Q: Which residue stands out on the target, a HicB-like antitoxin domain-containing protein from the Patescibacteria group?

A: A tryptophan, whose broad ring lies on a strand near glutamates and a helix with hydrophobic side chains. All structures and outcomes here are computed, and none is measured.

Q: The target sequence is MVKQLILTTKIWKEGRWFVAYSPEFEVASQGKTKEEAEKNLKIAINLFLETAKKKGTLLQILKESGFIKEKNDWLMPSIIIFPFEVKV

The starting nanobody, numbered sequentially rather than by an antibody scheme, is DVQLQASGGGSVQAGGSLRLSCVASQNTEDLLIMGWYRQVPGSQRERVALIIGERIKYAGSVEGRFTISRDNAKNSIYLQMNNLKPEDSAVYYCRAQAGFPYWGQGTQVTVSS

This is the structural model for those sequences.
Amino acid sequence: MVKQLILTTKIWKEGRWFVAYSPEFEVASQGKTKEEAEKNLKIAINLFLETAKKKGTLLQILKESGFIKEKNDWLMPSIIIFPFEVKV
Amino acid sequence: DVQLQASGGGSVQAGGSLRLSCVASQNTEDLLIMGWYRQVPGSQRERVALIIGERIKYAGSVEGRFTISRDNAKNSIYLQMNNLKPEDSAVYYCRAQAGFPYWGQGTQVTVSS
Repeated sequence: MVKQLILTTKIWKEGRWFVAYSPEFEVASQGKTKEEAEKNLKIAINLFLETAKKKGTLLQILKESGFIKEKNDWLMPSIIIFPFEVKV
Repeated sequence: DVQLQASGGGSVQAGGSLRLSCVASQNTEDLLIMGWYRQVPGSQRERVALIIGERIKYAGSVEGRFTISRDNAKNSIYLQMNNLKPEDSAVYYCRAQAGFPYWGQGTQVTVSS
């Protein structure tokens, strides 16, 4: 039983469209604004997870995405954001 | 629903080349994510190459040797695999997202020494 997942999103612009991408599930969507792209991504993620639940593959997909089962919850993978100095 | 048909697998000697094809039943212009994955029995499915919008990502182990491409006129994506190694032996699956992600049937690639 899954209560809440914490996910990350990469958003970038391609022409007049914004693309939103979920690295955890490798799902993407697009929109004319960042807000629209993110909203559409949430819809696509929900569809992806609901289908996995119906197929009985949800737990496997969560494990493959790096989530760790902790009693009744799934903990997200560790996310580290660090500065990196590059000489270009 | 989107139907995906993968083909082009086979047996080759190390150093050889193969070209995988995946034909979609709908316009590939409308597919935001398309890609290739591979799996060795008993292991988890591994991402090989992925097109996300206009960006392309490769697994580090295949970068420089494999090229993913899209031909929207043929509703197809391809994986050109050069300088094949025995470690590349696996069942290769194509994947596409049309709202919902869909998987093709696998095609076997076997690379012998």

True or false: replacing its I with V at position 33, in CDR1, would cost it some binding.

A: False; it is predicted to gain binding. The start has no reliable pose, whereas V33 settles against target V27 and A28. Valine is one carbon smaller, which may suit a tight space. This mutant becomes the current lead.

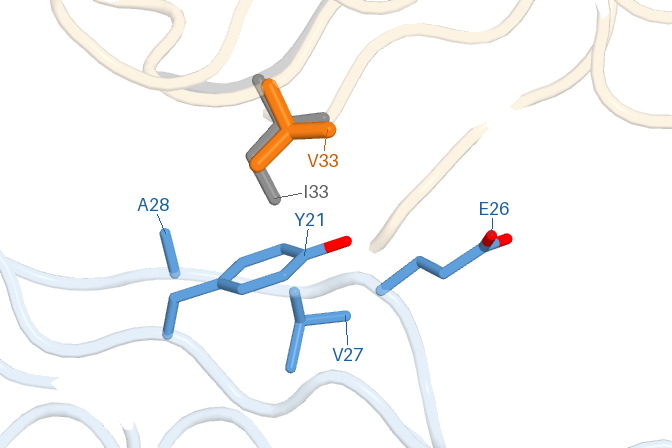
I to V at position 33 near target V27 and A28, with the old side chain gray, the new one orange and target residues blue. In every panel, a dashed line is a polar contact in that particular model; some don't hold up in repeat predictions, and the text doesn't count them.

Q: Would L to V at position 32, also in CDR1, beat the current lead?

A: Probably not; it is predicted to fall short. L32 lies along target A28, S29 and Q30, but with valine the model cannot place the binder confidently. Branching close to the backbone may be awkward here.

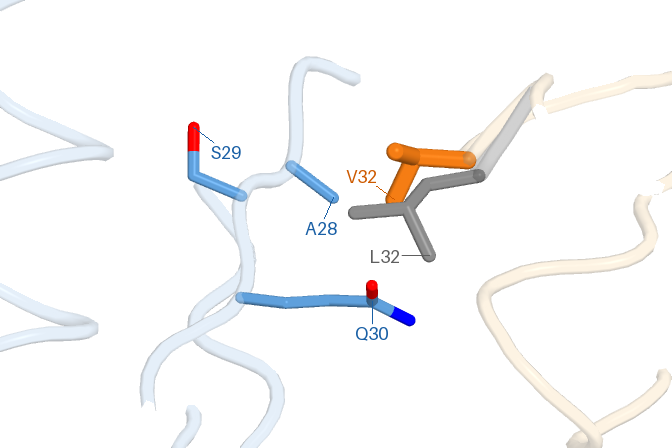
L to V at position 32, beside target A28, S29 and Q30.

Q: Is a mutant with L to Y at position 32, plus E to D at 54 and R to N at 55 in CDR2, a worse binder?

A: Yes, far worse in the prediction, with no dependable pose. In the current lead, L32 covers the target strand, E54 makes a backbone hydrogen bond with target E14 despite their like charges, and R55 rests on the tryptophan, W12. Any of the replacements could be responsible.

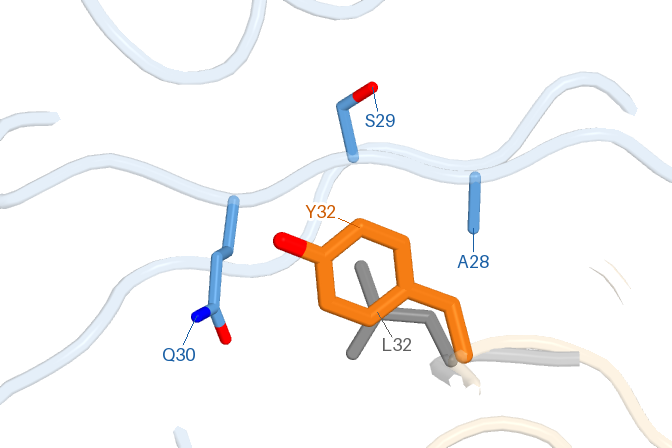
L to Y at position 32, beside target A28, S29 and Q30.

Q: Do V to G at position 33 and R to T at 55 weaken the binder?

A: Yes, predicted binding is much weaker and the pose is uncertain. Glycine has no side chain to meet target V27 and A28, and threonine lacks arginine's reach over W12. Either loss could matter.

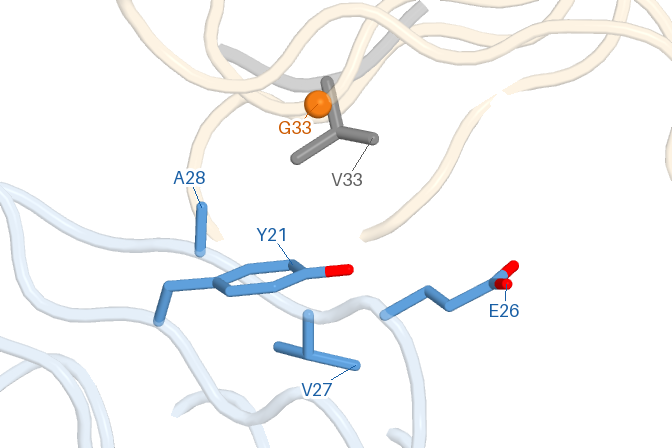
V to G at position 33, near target Y21, E26, V27 and A28.

Q: How do L to T at position 32 and V to D at 33 affect recognition?

A: Predicted recognition suffers badly, and no convincing pose emerges. Both hydrophobic contacts with the target strand are replaced. Aspartate would put a charge against target V27 and A28, near E26, which is plausibly costly, though threonine may share the blame.

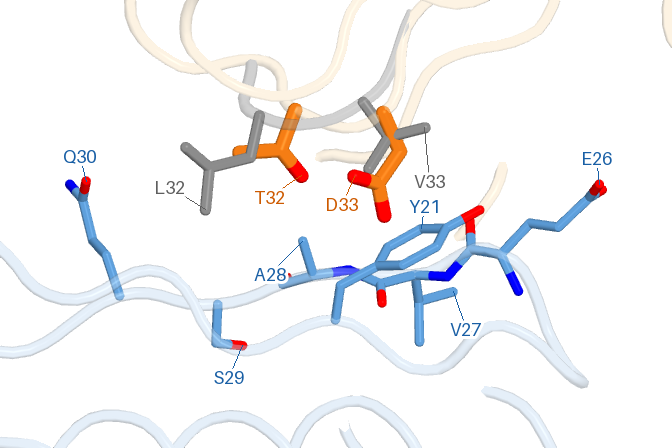
V to D at position 33 and L to T at 32, laid onto the earlier pose near target E26 through Q30.

Q: Does I to V at position 52 in CDR2, with G to W at 99 in CDR3, outperform the current lead?

A: No, they are predicted to perform alike. V52 keeps isoleucine's contacts with target W12 and Y21. G99 only grazes the target helix at A44 and L47, while W99 presses against L47, but binder P101 loses target V27. The changes may offset each other, and neither is kept.

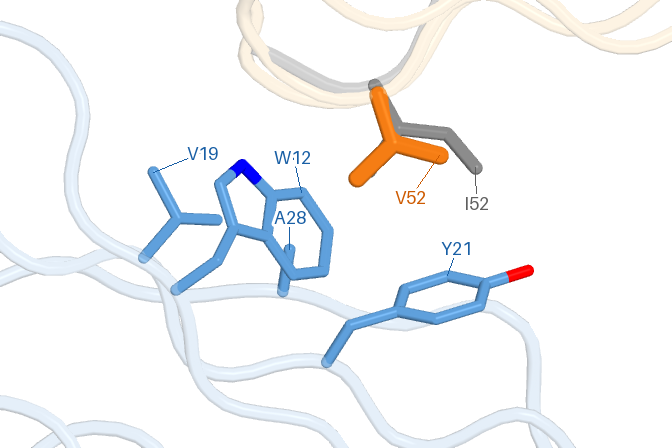
I to V at position 52, near target W12, V19, Y21 and A28.

Q: True or false: G to L at position 99 alone would cost some binding.

A: False; predicted binding is retained. Leucine meets target L47, a natural hydrophobic partner, yet the added contact brings no clear gain. The current lead stays.

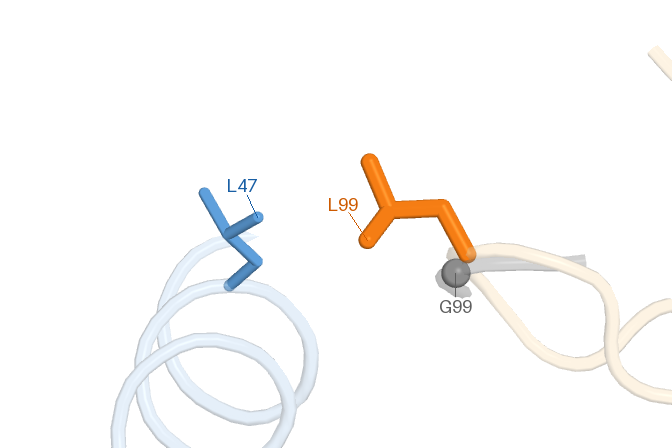
G to L at position 99, beside target L47.

Q: Would G to R at position 53, in CDR2, beat the current lead?

A: Probably not; they come out even in the prediction. Glycine just brushes target E14. Arginine lies against E14 and V19, forms a salt bridge with E14 and hydrogen-bonds to Q30. The cost of ordering and desolvating a long charged side chain may cancel those gains. It is not adopted here.

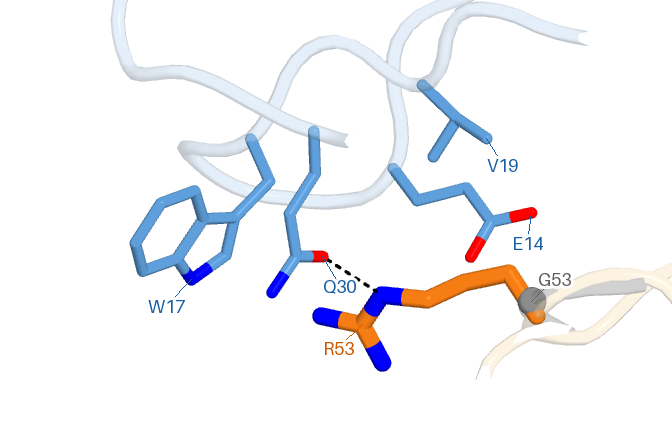
G to R at position 53, near target E14, V19 and Q30.

Q: Is a mutant with Q to M at position 97 and F to V at 100, both in CDR3, worse?

A: No, it is predicted to be equivalent, though in a different pose. Q97 touches target V27 and A28 and hydrogen-bonds to the A28 backbone; M97 instead meets S29 and A44. F100 covers target L47, F48 and T51, while V100 finds no lasting contact. The shifted pose obscures each replacement's effect, and neither is kept.

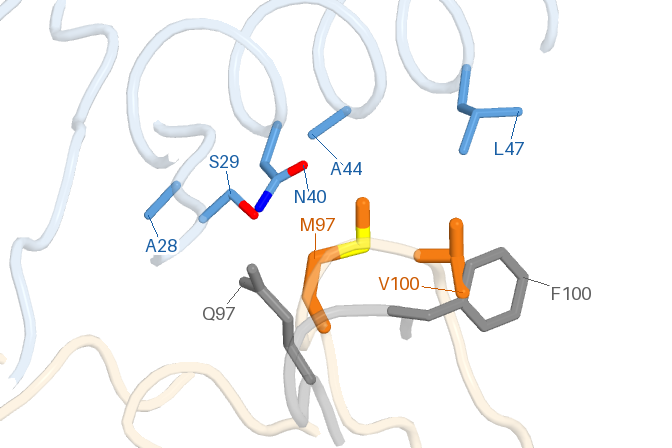
Q to M at position 97 and F to V at 100, with the old binder laid onto the new pose near target A28, S29, A44 and L47.

Q: Do L to N at position 32, G to L at 99 and F to L at 100 make a weaker binder?

A: Not weaker; stronger, by the prediction. N32 gives up leucine's contacts with target S29 and Q30 but stays on A28 and hydrogen-bonds to its backbone. L99 reaches target A44 and L47, and L100 keeps L47 and F48 without T51. Binder P101 loses target V27.

The new bond is an appealing explanation, and L99 alone makes little difference, but the gain belongs to the set. All three enter the current lead.

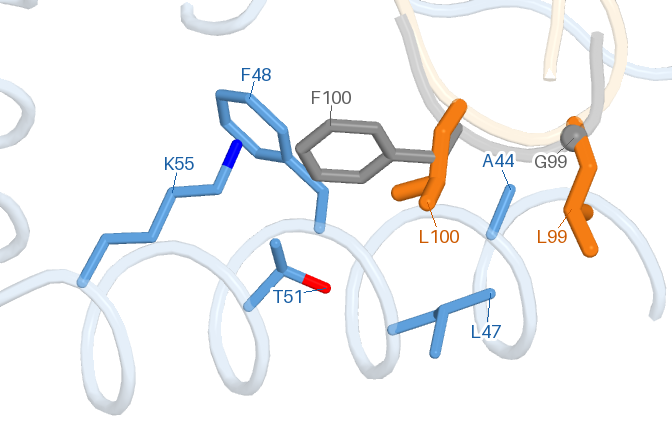
F to L at position 100 and G to L at 99, near target A44, L47, F48 and T51.

Q: What does R to P at position 95, in CDR3, do to recognition?

A: Predicted recognition suffers greatly, leaving no trustworthy pose. R95 lies against target E26 and hydrogen-bonds to the backbone of F25 and E26. Proline cannot donate those bonds and may also distort the nanobody's own strand.

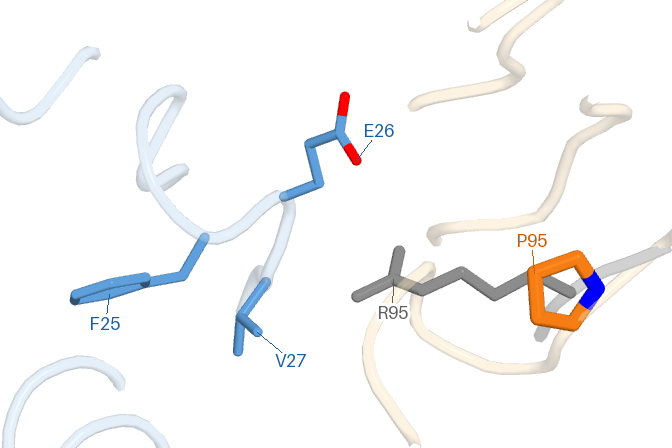
R to P at position 95, laid onto the earlier pose beside target F25, E26 and V27.

Q: Does G to R at position 53, with E to Q at 54, outperform the current lead?

A: Yes, it is predicted to outperform. Where glycine hardly reaches the target, R53 lies on V19 and Q30 and hydrogen-bonds to Q30, this time without a salt bridge. Q54 keeps the contact and backbone hydrogen bond with target E14 while removing a like charge.

Relieving that repulsion plausibly helps, but Q54 is not seen alone, and the neutral result for R53 comes from an earlier background. Both join the current lead.

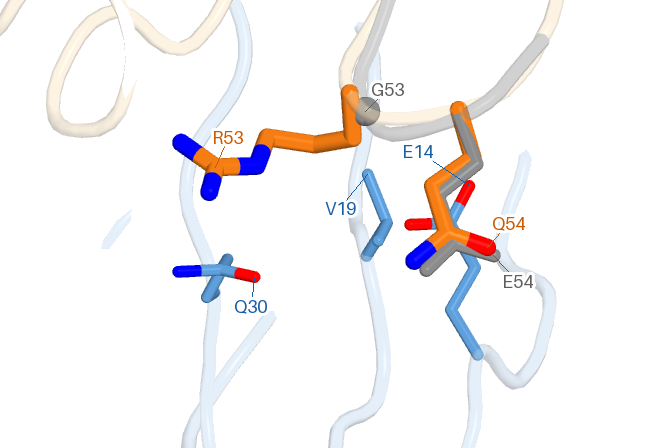
E to Q at position 54 and G to R at 53, near target E14, V19 and Q30.

Q: True or false: L to F at position 31 in CDR1, with P to V at 101 in CDR3, would cost some binding.

A: False; binding is expected to hold. Neither residue at 31 engages the target steadily. P101 touches both target V27 and F48 in the current lead, while V101 keeps only F48. Binder L99 also loses A44, and L100 loses F48, so these helix contacts seem to have some slack. Neither replacement is kept.

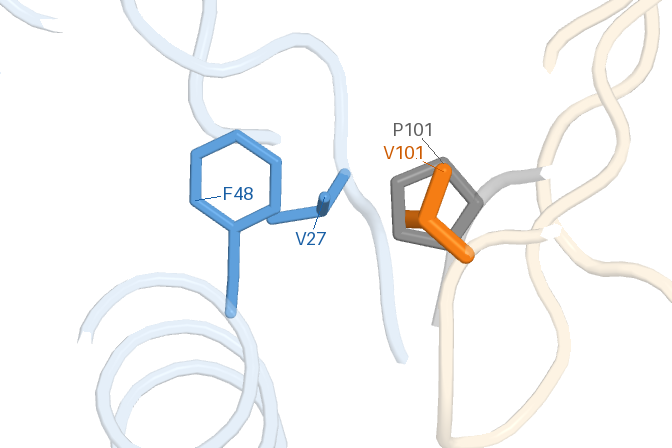
P to V at position 101, beside target V27 and F48.

Q: Would N to T at position 32 beat the current lead?

A: Probably not; it is predicted to fall far short. Threonine keeps both the contact and the backbone hydrogen bond with target A28, although binder L50 loses target E26. The contacts hardly explain so large a drop. Threonine branches near the backbone, as valine does, so shape may be the problem.

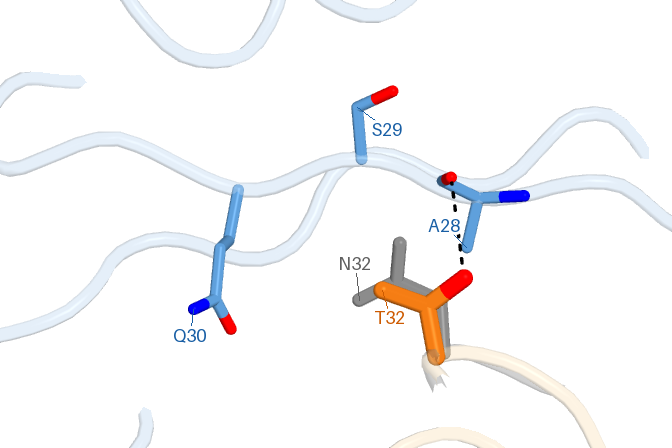
N to T at position 32, beside target A28, S29 and Q30.

Q: Is a mutant with T to I at position 28 in CDR1, and P to V at 101, worse?

A: No, it is equivalent in the prediction. Binder position 28 has no stable target contact either way. V101 again keeps target F48 and loses V27, and L100 again slips off F48. The current lead is unchanged.

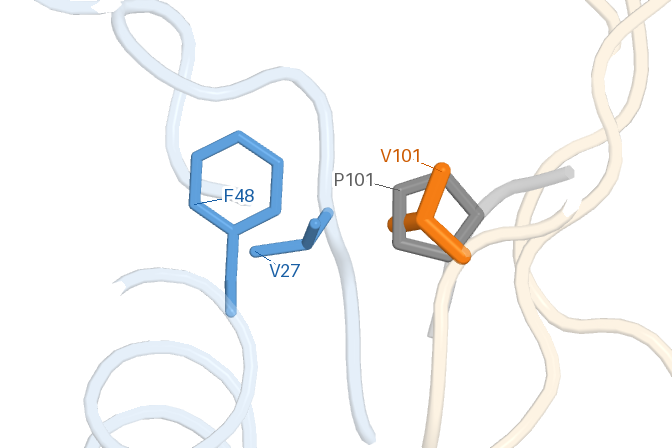
P to V at position 101, near target V27 and F48.

Q: Do I to L at position 52 and R to K at 55 weaken the binder?

A: Yes, by a large predicted margin. L52 still touches target W12 and Y21, and K55 still touches W12, while binder L50 loses E26. Arginine's flat guanidinium may suit the tryptophan ring better than lysine's tip, or leucine may fit differently. The contacts do not settle which.

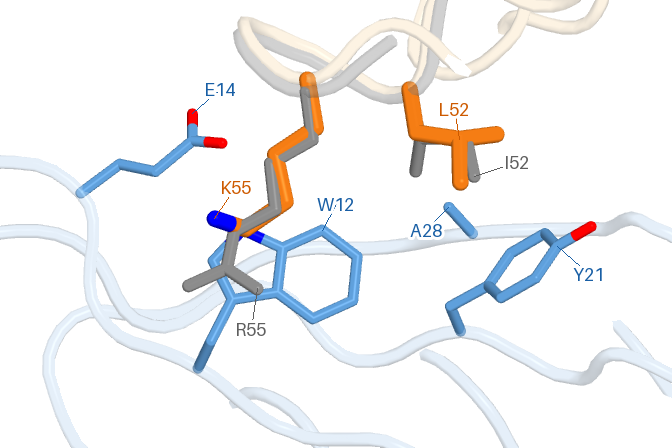
I to L at position 52 and R to K at 55, near target W12, E14, Y21 and A28.

Q: What do R to N at position 53, R to F at 95 and Q to F at 97 do to recognition?

A: Predicted recognition drops sharply, and the model finds no firm pose. In the current lead, R53 hydrogen-bonds to target Q30, R95 to the F25 and E26 backbone, and Q97 to the A28 backbone. Phenylalanine side chains cannot make such bonds, and asparagine is much shorter than arginine. Their separate costs are unknown.

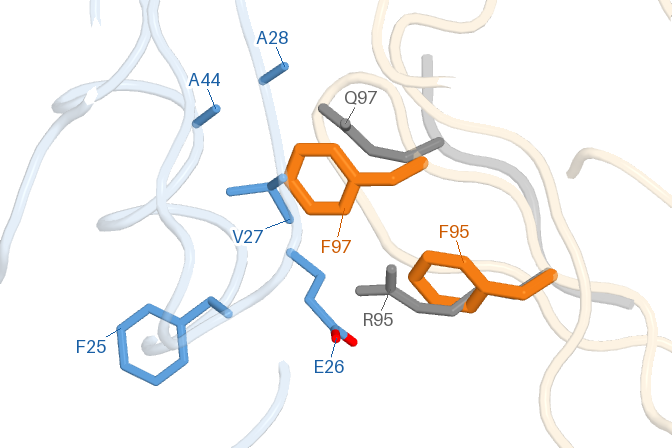
Q to F at position 97 and R to F at 95, laid onto the earlier pose near target F25 through A28 and A44.

Q: Which design is best overall?

A: The one carrying N32, V33, R53, Q54, L99 and L100. It is predicted to bind far better than the start, with a moderately confident interface.

Its sequence is DVQLQASGGGSVQAGGSLRLSCVASQNTEDLNVMGWYRQVPGSQRERVALIIRQRIKYAGSVEGRFTISRDNAKNSIYLQMNNLKPEDSAVYYCRAQALLPYWGQGTQVTVSS

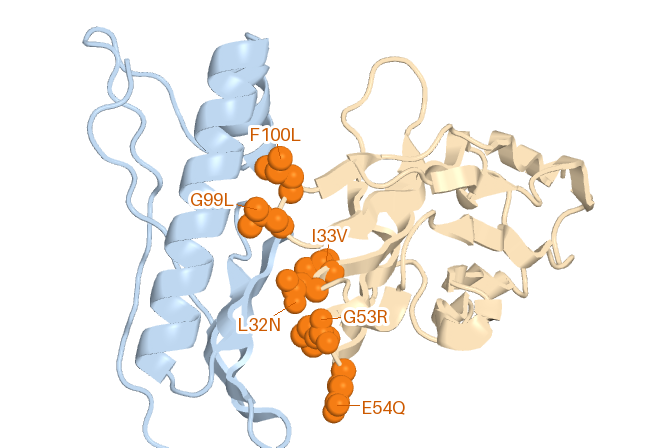
The final complex, with the target pale blue, the binder pale orange and side chains that differ from the start as orange spheres.

Q: What does this target want from a binder?

A: The predictions favor hydrogen bonds to the target backbone from F25 to A28, made by binder R95, Q97 and N32, with a compact hydrophobic V33 alongside. Framework Y37 and R47 add a hydrogen bond and a salt bridge to target E26, though neither is varied.

In CDR2, they favor I52 against target W12 and Y21, R55 on W12, and R53 paired with a neutral Q54 near Q30 and E14. Hydrophobic residues at binder positions 99 to 101 cover the target helix around L47 and F48, with some freedom of shape.

They disfavor valine or threonine at 32 and proline at 95. Glycine or aspartate at 33 and any loss of R55 also look risky, although those appear only alongside other replacements. Extra contacts alone do not guarantee better predicted binding.